Designing a minibinder against a viral terminal repeat-encoded protein

The target is a viral terminal repeat-encoded protein, or possibly one domain of it: MLKMKINQLNNAKKLYETLFAIEFDSTIEEDWTIDNDSLEAKLFLELSDEGKKVYAMSHAKQWANIVMDMEEEEYRSYYGNDLDYILEEM

The starting binder is: PKEYYRKKFEEARGDKGRFLAVLTELGREMLAKVLEHPFEGPYDPYLVLKSLRRIEIILQKGDFDKAIDEALDLVEKVFDN

Modelled complex:
Amino acid sequence: MLKMKINQLNNAKKLYETLFAIEFDSTIEEDWTIDNDSLEAKLFLELSDEGKKVYAMSHAKQWANIVMDMEEEEYRSYYGNDLDYILEEM
Amino acid sequence: PKEYYRKKFEEARGDKGRFLAVLTELGREMLAKVLEHPFEGPYDPYLVLKSLRRIEIILQKGDFDKAIDEALDLVEKVFDN
Repeated sequence: MLKMKINQLNNAKKLYETLFAIEFDSTIEEDWTIDNDSLEAKLFLELSDEGKKVYAMSHAKQWANIVMDMEEEEYRSYYGNDLDYILEEM
Repeated sequence: PKEYYRKKFEEARGDKGRFLAVLTELGREMLAKVLEHPFEGPYDPYLVLKSLRRIEIILQKGDFDKAIDEALDLVEKVFDN
């Protein structure tokens, strides 16, 4: 298999949507109060429910775009084989 | 708002607690602005909070000159766009 960036795969759109959903859900469900006294955590917790969703959308988009620009070797450092069913092609 | 925050940060020079209070005030104002029209400018809530985290790290190292410069640059980028 030729070495390719993940954003060049036939199923790239499905992978992006899956990564976005994972990171959005993780951000919304994260307990920011446990071990984080940073200004970032304080300001996030002050956001309305809608503001938190906009933050989570921003975060998920940024992270998914970063991951989609990775080569497979780097991708596996974050996800291992968890998304192999989407990568099955070519 | 750059001149307002420049005065506030200069008054807080040498005092991490006062600087953080000004940075908190700035953060609230920036978040309110970017949330009025989400995704219409170069900054979104995620980038605002990450930029503030970077400034907080600089402040914890005691580099007030750099913290002020970074904070005022952020003010300009968020409010002048």

All structures and effects on binding described here are computed predictions, not measurements.

What happens when the binder takes T24Y, P38V, D44Q and Y46L together? T24 rests on the target's L39, P38 grazes its V54, D44 meets its S58, and Y46 lies across its Y55, S58, H59 and Q62. Predicted binding is much weaker, so the start remains the running best. The candidate has no reliable placement on the target. Leucine may cover less surface than the ring at 46, but any of the swaps could be responsible.

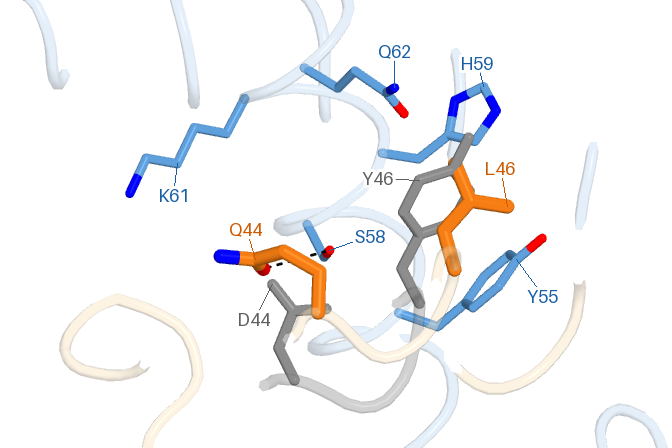
Binder swaps Y46L and D44Q near the target's Y55, S58, H59 and Q62, with old side chains gray, new ones orange and target residues blue. These views use one predicted model apiece and draw its polar contacts as dashes; the text counts only contacts that most of the models share.

How do L35H and K61R fare? L35, in the binder's second helix, sits against the target's G51 and V54, while K61, in its third, makes no lasting contact. The pair is predicted to be beneficial and becomes the running best. H35 only brushes the target's S48, and the binder's D44 now hydrogen bonds to the target's S58. A polar ring may suit the target loop around S48, though these contacts explain the gain only partly and neither swap is tested alone.

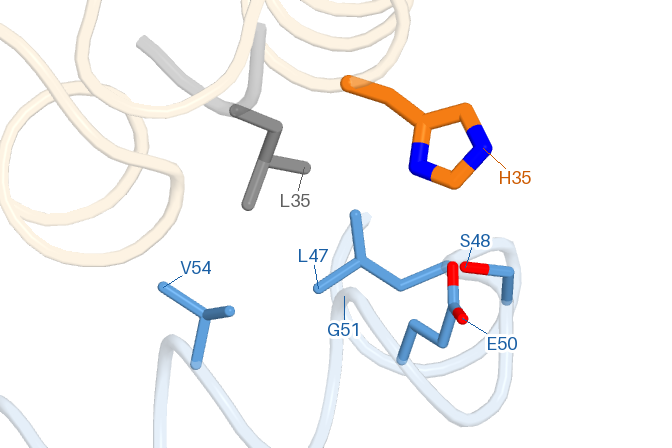
Binder swap L35H beside the target's L47, S48, G51 and V54.

What about T24I, D44M, Y46I and E56Y? The binder's T24 touches the target's L39, D44 bonds to its S58, and Y46 covers its Y55-to-Q62 patch. The binder's E56 leans on L39 and hydrogen bonds to its backbone. The set is predicted to be strongly deleterious and is dropped. No dependable complex emerges, perhaps because the swaps give up hydrogen bonding at 44 and the carboxylate at 56, along with the ring at 46.

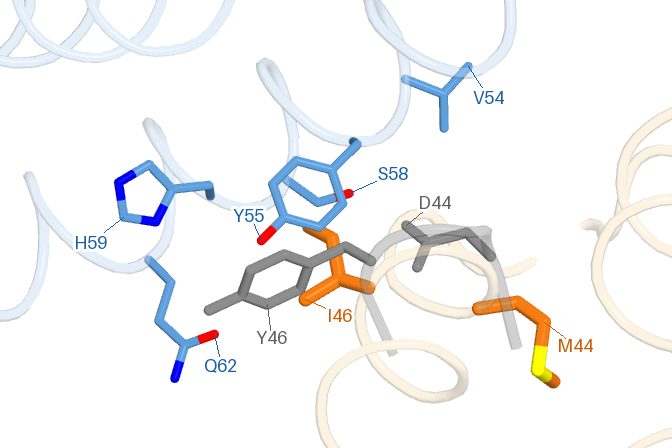
Binder swaps Y46I and D44M, overlaid on the earlier pose, near the target's Y55, S58, H59 and Q62.

Where do G27Y, H35Q, D44V and K50F lead? The binder's G27 and H35 lightly touch the target's L43 and S48, respectively. D44 bonds to the target's S58, and K50 forms a salt bridge with its E40. Predicted binding is far weaker, and the running best stands. The binding arrangement is uncertain. Phenylalanine cannot pair with an acid, and tyrosine may not fit where glycine sat.

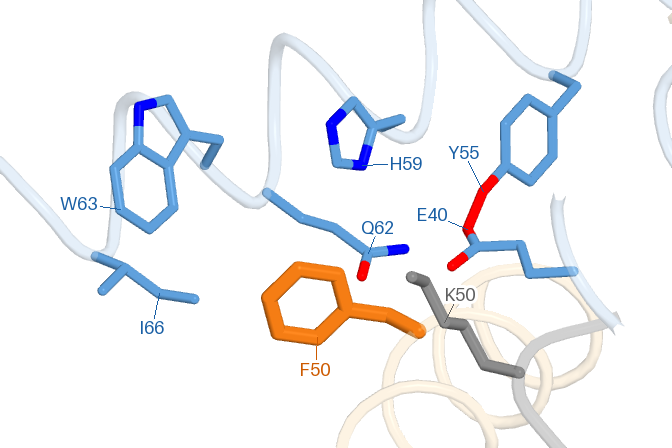
Binder swap K50F with the target's E40, Y55, H59 and Q62.

What follows from R28E with E56L? The binder's R28 forms a salt bridge with the target's E46 but also lies near its positive K42, and E56 holds the backbone of the target's L39. This candidate is predicted to be highly deleterious and is set aside. It finds no convincing position. Glutamate at 28 probably repels the target's E46, while a leucine side chain at 56 cannot hydrogen bond.

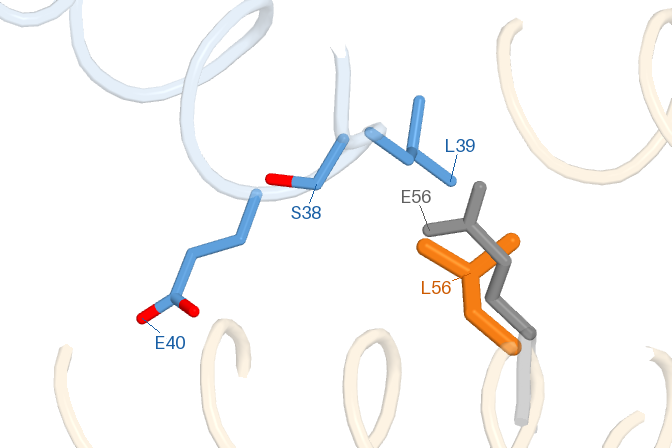
Binder swap E56L, overlaid on the earlier pose, beside the target's S38, L39 and E40.

How does the binder respond to L49D and E56I? Its L49 nestles among the target's E40, L43, F44 and Y55, and its E56 bonds to the target's L39 backbone. Predicted binding becomes much weaker, so neither swap is kept. The modelled complex is unreliable. Aspartate would bring a negative charge into a largely greasy pocket next to another acid, and isoleucine forfeits the backbone bond.

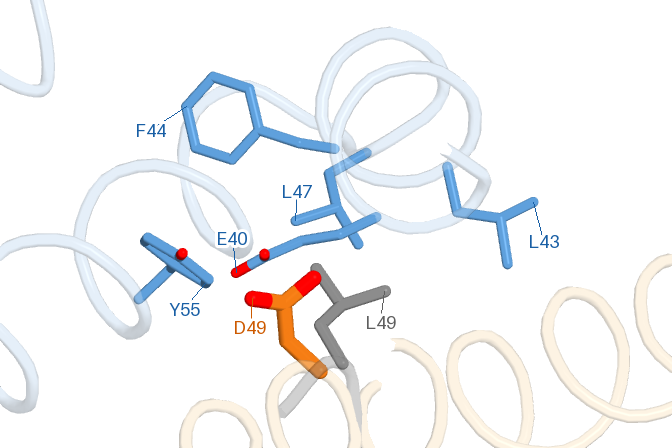
Binder swap L49D, overlaid on the earlier pose, among the target's E40, L43, F44 and Y55.

And L23M, L49K, L52K and E56A? The binder's L23 and E56 contact the target's L39, L52 skims its L39 and L43, and L49 fills the pocket by its F44. The combination is predicted to be severely deleterious and is discarded. No clear docking remains. Burying lysines against nonpolar residues is probably costly, even with the target's E40 nearby, and alanine again removes the bond at 56.

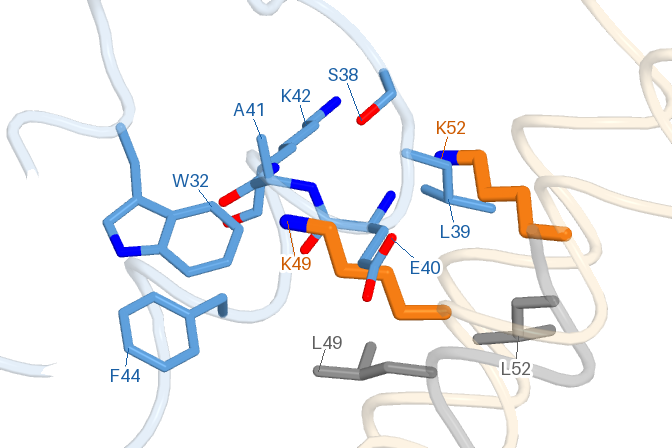
Binder swaps L49K and L52K, overlaid on the earlier pose, near the target's L39, E40 and F44.

What do L20F and E56K do? The binder's L20 just reaches the target's L39, whose backbone E56 engages. Predicted binding is far weaker, leaving the running best unchanged. The candidate cannot be placed with confidence. Lysine cannot accept a hydrogen bond as glutamate can, which is a plausible cause, although the bulkier ring at 20 may contribute.

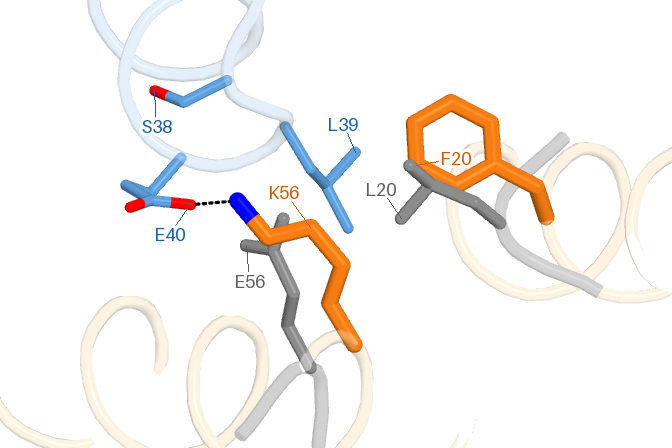
Binder swaps E56K and L20F near the target's S38, L39 and E40.

What comes of R28M and Y46F? The binder's R28 lies between the target's attracting E46 and repelling K42, and Y46 spans its Y55, S58, H59 and Q62. Predicted binding is stronger, and this candidate takes over as the running best. M28 settles on the target's L43, and F46 keeps the tyrosine's contacts. The binder's H35 now hydrogen bonds to the target's S48 backbone, while L31 gains contact with its E46 and F39 with its G51. Closer packing and relief from repulsion may outweigh the lost salt bridge, though the two swaps cannot be separated.

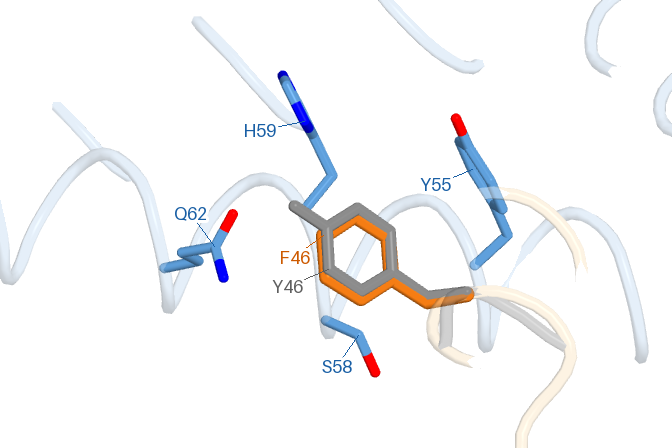
Binder swap Y46F against the target's Y55, S58, H59 and Q62.

How do H35R and L49D compare? The binder's H35 rests on the target's L47 and bonds to its S48 backbone, and L49 occupies the pocket by its F44. They are predicted to be strongly deleterious and are not carried forward. No trustworthy complex results. A buried aspartate is again a suspect, and arginine may be too long to reproduce the histidine's bond.

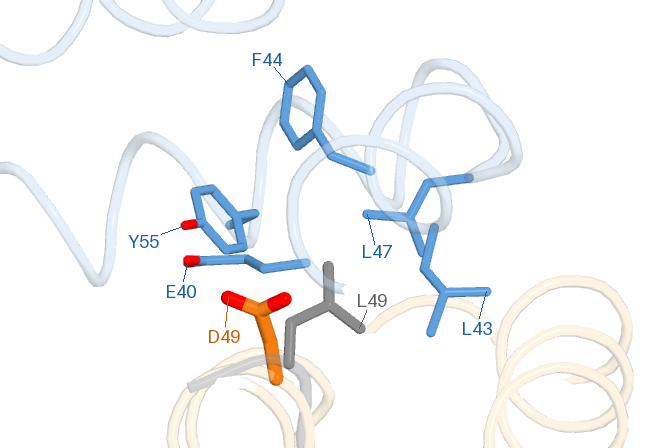
Binder swap L49D, overlaid on the earlier pose, near the target's E40, L43, F44 and Y55.

What if H35L and F46Y restore two starting residues? H35 engages the target's L47 and S48, and F46 covers its Y55-to-Q62 patch. Predicted binding is much weaker, so the running best holds. L35 returns to the target's G51 and V54, without the backbone bond. The binder's F39 shifts from the target's E50 and G51 toward its M57 and S58, and L31 loses the target's E46. Since Y46 touches the same residues as F46, losing the histidine is the likelier cause.

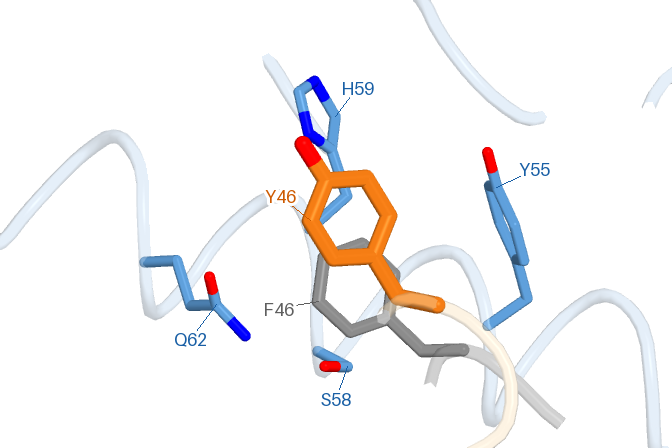
Binder swap F46Y beside the target's Y55, S58, H59 and Q62.

What is the effect of F39L with L52Q? F39, in a binder loop, lies over the target's E50, G51 and V54, while L52 grazes its L39 and L43. The pair is predicted to be highly deleterious and is rejected. Its placement is unresolved. Glycine leaves room on a helix surface that a ring may fill better than leucine, and glutamine could disturb the nonpolar packing around 52.

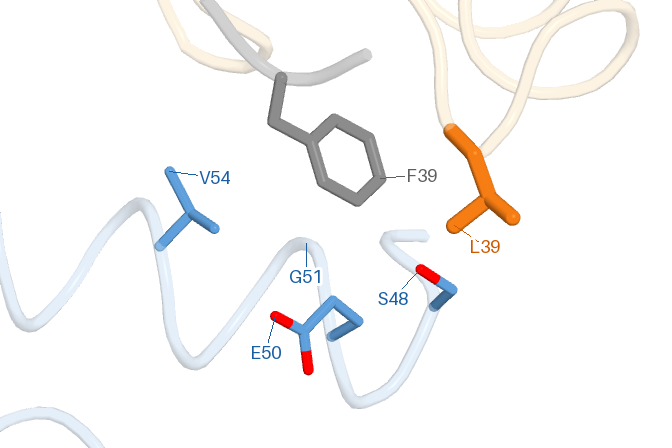
Binder swap F39L, overlaid on the earlier pose, by the target's E50, G51 and V54.

How about M28L, L31F, F39Y and P45E? M28 meets the target's L43, L31 its E46 and L47, and F39 its E50, G51 and V54. P45, early in the binder's third helix, tucks against the target's L47, G51, V54 and Y55. Predicted binding is far weaker, and none of the swaps stays. There is no reliable arrangement to inspect. Glutamate at 45 would press a charge against a nonpolar surface, and the larger residues at 31 and 39 may add crowding.

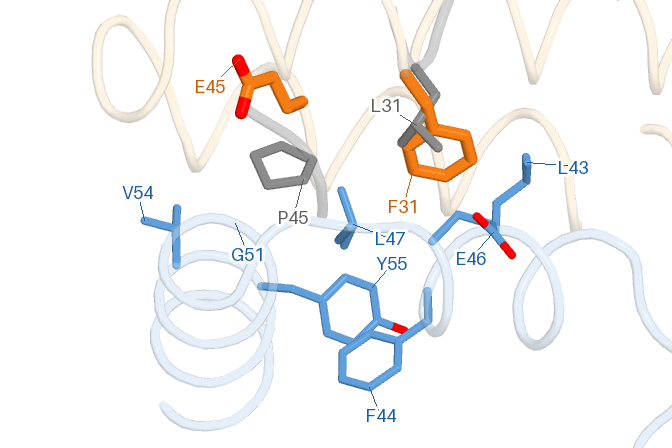
Binder swaps P45E and L31F, overlaid on the earlier pose, near the target's E46, L47, G51, V54 and Y55.

What do F46L and E56D bring? F46 lies along the target's Y55-to-Q62 patch, and E56 bonds to its L39 backbone. The swaps are predicted to be severely deleterious, and the running best is retained. The complex is again uncertain. Aspartate keeps the charge but may fall short of the backbone, while leucine lacks the ring's broad face.

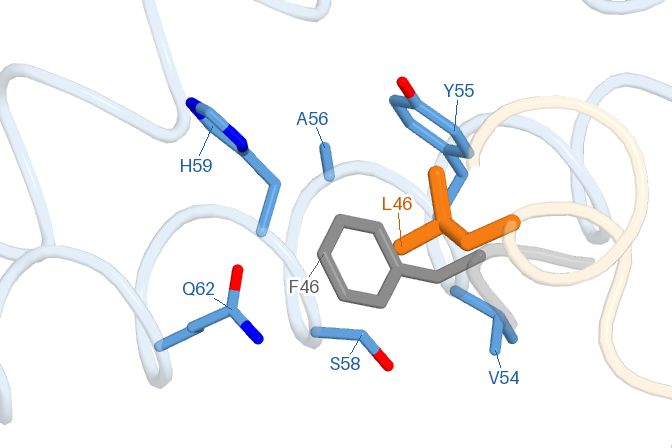
Binder swap F46L, overlaid on the earlier pose, near the target's Y55, S58, H59 and Q62.

Where does the binder stand with T24Y, H35M, F46L and L49K? T24 touches the target's L39, H35 its L47 and S48, F46 its Y55-to-Q62 patch, and L49 the pocket by its F44. Predicted binding is much weaker, and the candidate is dropped. It has no credible docking. Losing the bond at 35, the ring at 46 or the greasy side chain at 49 could each explain this.

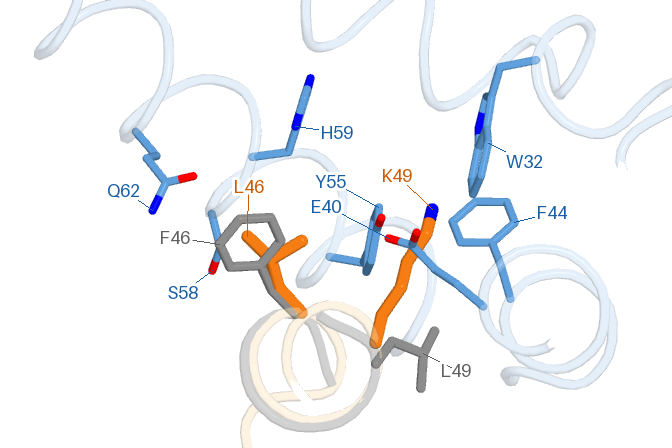
Binder swaps L49K and F46L, overlaid on the earlier pose, near the target's E40, F44, Y55 and H59.

What results from M28H, D44N, F46Y and D80E? M28 rests on the target's L43, D44 bonds to its S58, F46 covers its Y55-to-Q62 patch, and D80 has no steady partner. The set is predicted to be beneficial and becomes the running best. H28 keeps the L43 contact and adds a hydrogen bond to the target's E46. N44 preserves the S58 bond, Y46 adds one to the target's Q62, and E80 stays clear of the interface. Adding hydrogen bonds without sacrificing packing probably helps, though no swap is isolated. Tyrosine's presence here also supports blaming H35L for the earlier setback with F46Y.

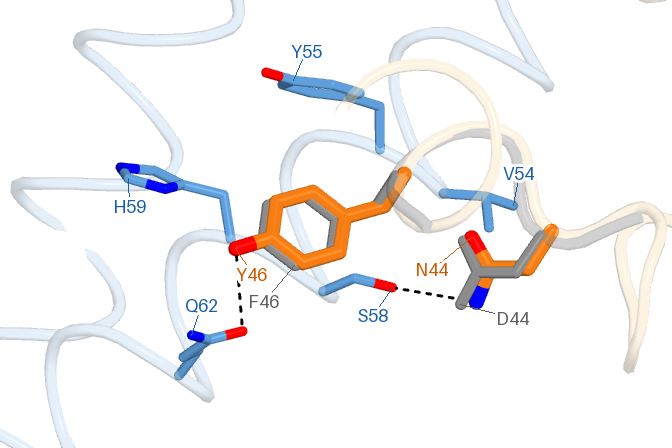
Binder swaps F46Y and D44N beside the target's Y55, S58, H59 and Q62.

This candidate is the overall best, with a confidently modelled interface and much stronger predicted binding than the start. It carries R28H, L35H, D44N, K61R and D80E: PKEYYRKKFEEARGDKGRFLAVLTELGHEMLAKVHEHPFEGPYNPYLVLKSLRRIEIILQRGDFDKAIDEALDLVEKVFEN

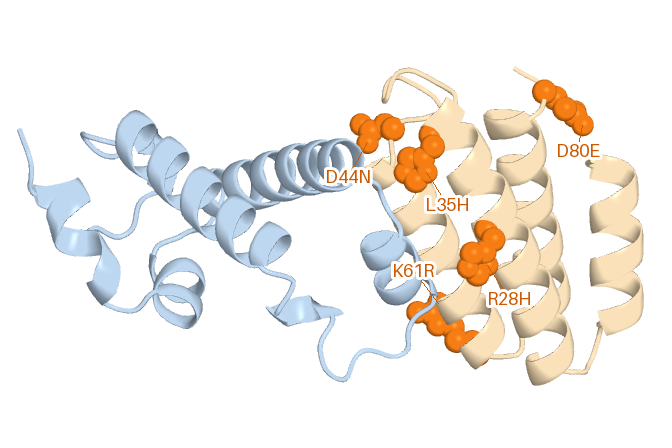
The final complex, with the target pale blue, the binder pale orange and side chains that differ from the start as orange spheres.

What does this target want from a binder? The predictions favor a nonpolar center: binder L49 in the pocket by the target's L43, F44 and Y55, with P45 and F39 over its G51 and V54, and L31 on its L47. Binder position 46 appears to need an aromatic ring, either phenylalanine or tyrosine, along the target's Y55-to-Q62 patch.

Around that center, they favor polar partners of the right reach. Binder H28 bonds to the target's E46, H35 to its S48 backbone, asparagine or aspartate at 44 to its S58, and E56 to its L39 backbone, while K50 pairs with its E40. Binder L23 and T24 cover the target's L39, and R53 rests on its S38 and E40.

The predictions argue against a charge at binder position 49, leucine or isoleucine at 46, a return to leucine at 35, and replacing E56, even with aspartate. Every swap came with others, so these preferences are inferences, firmest where the same pattern recurs.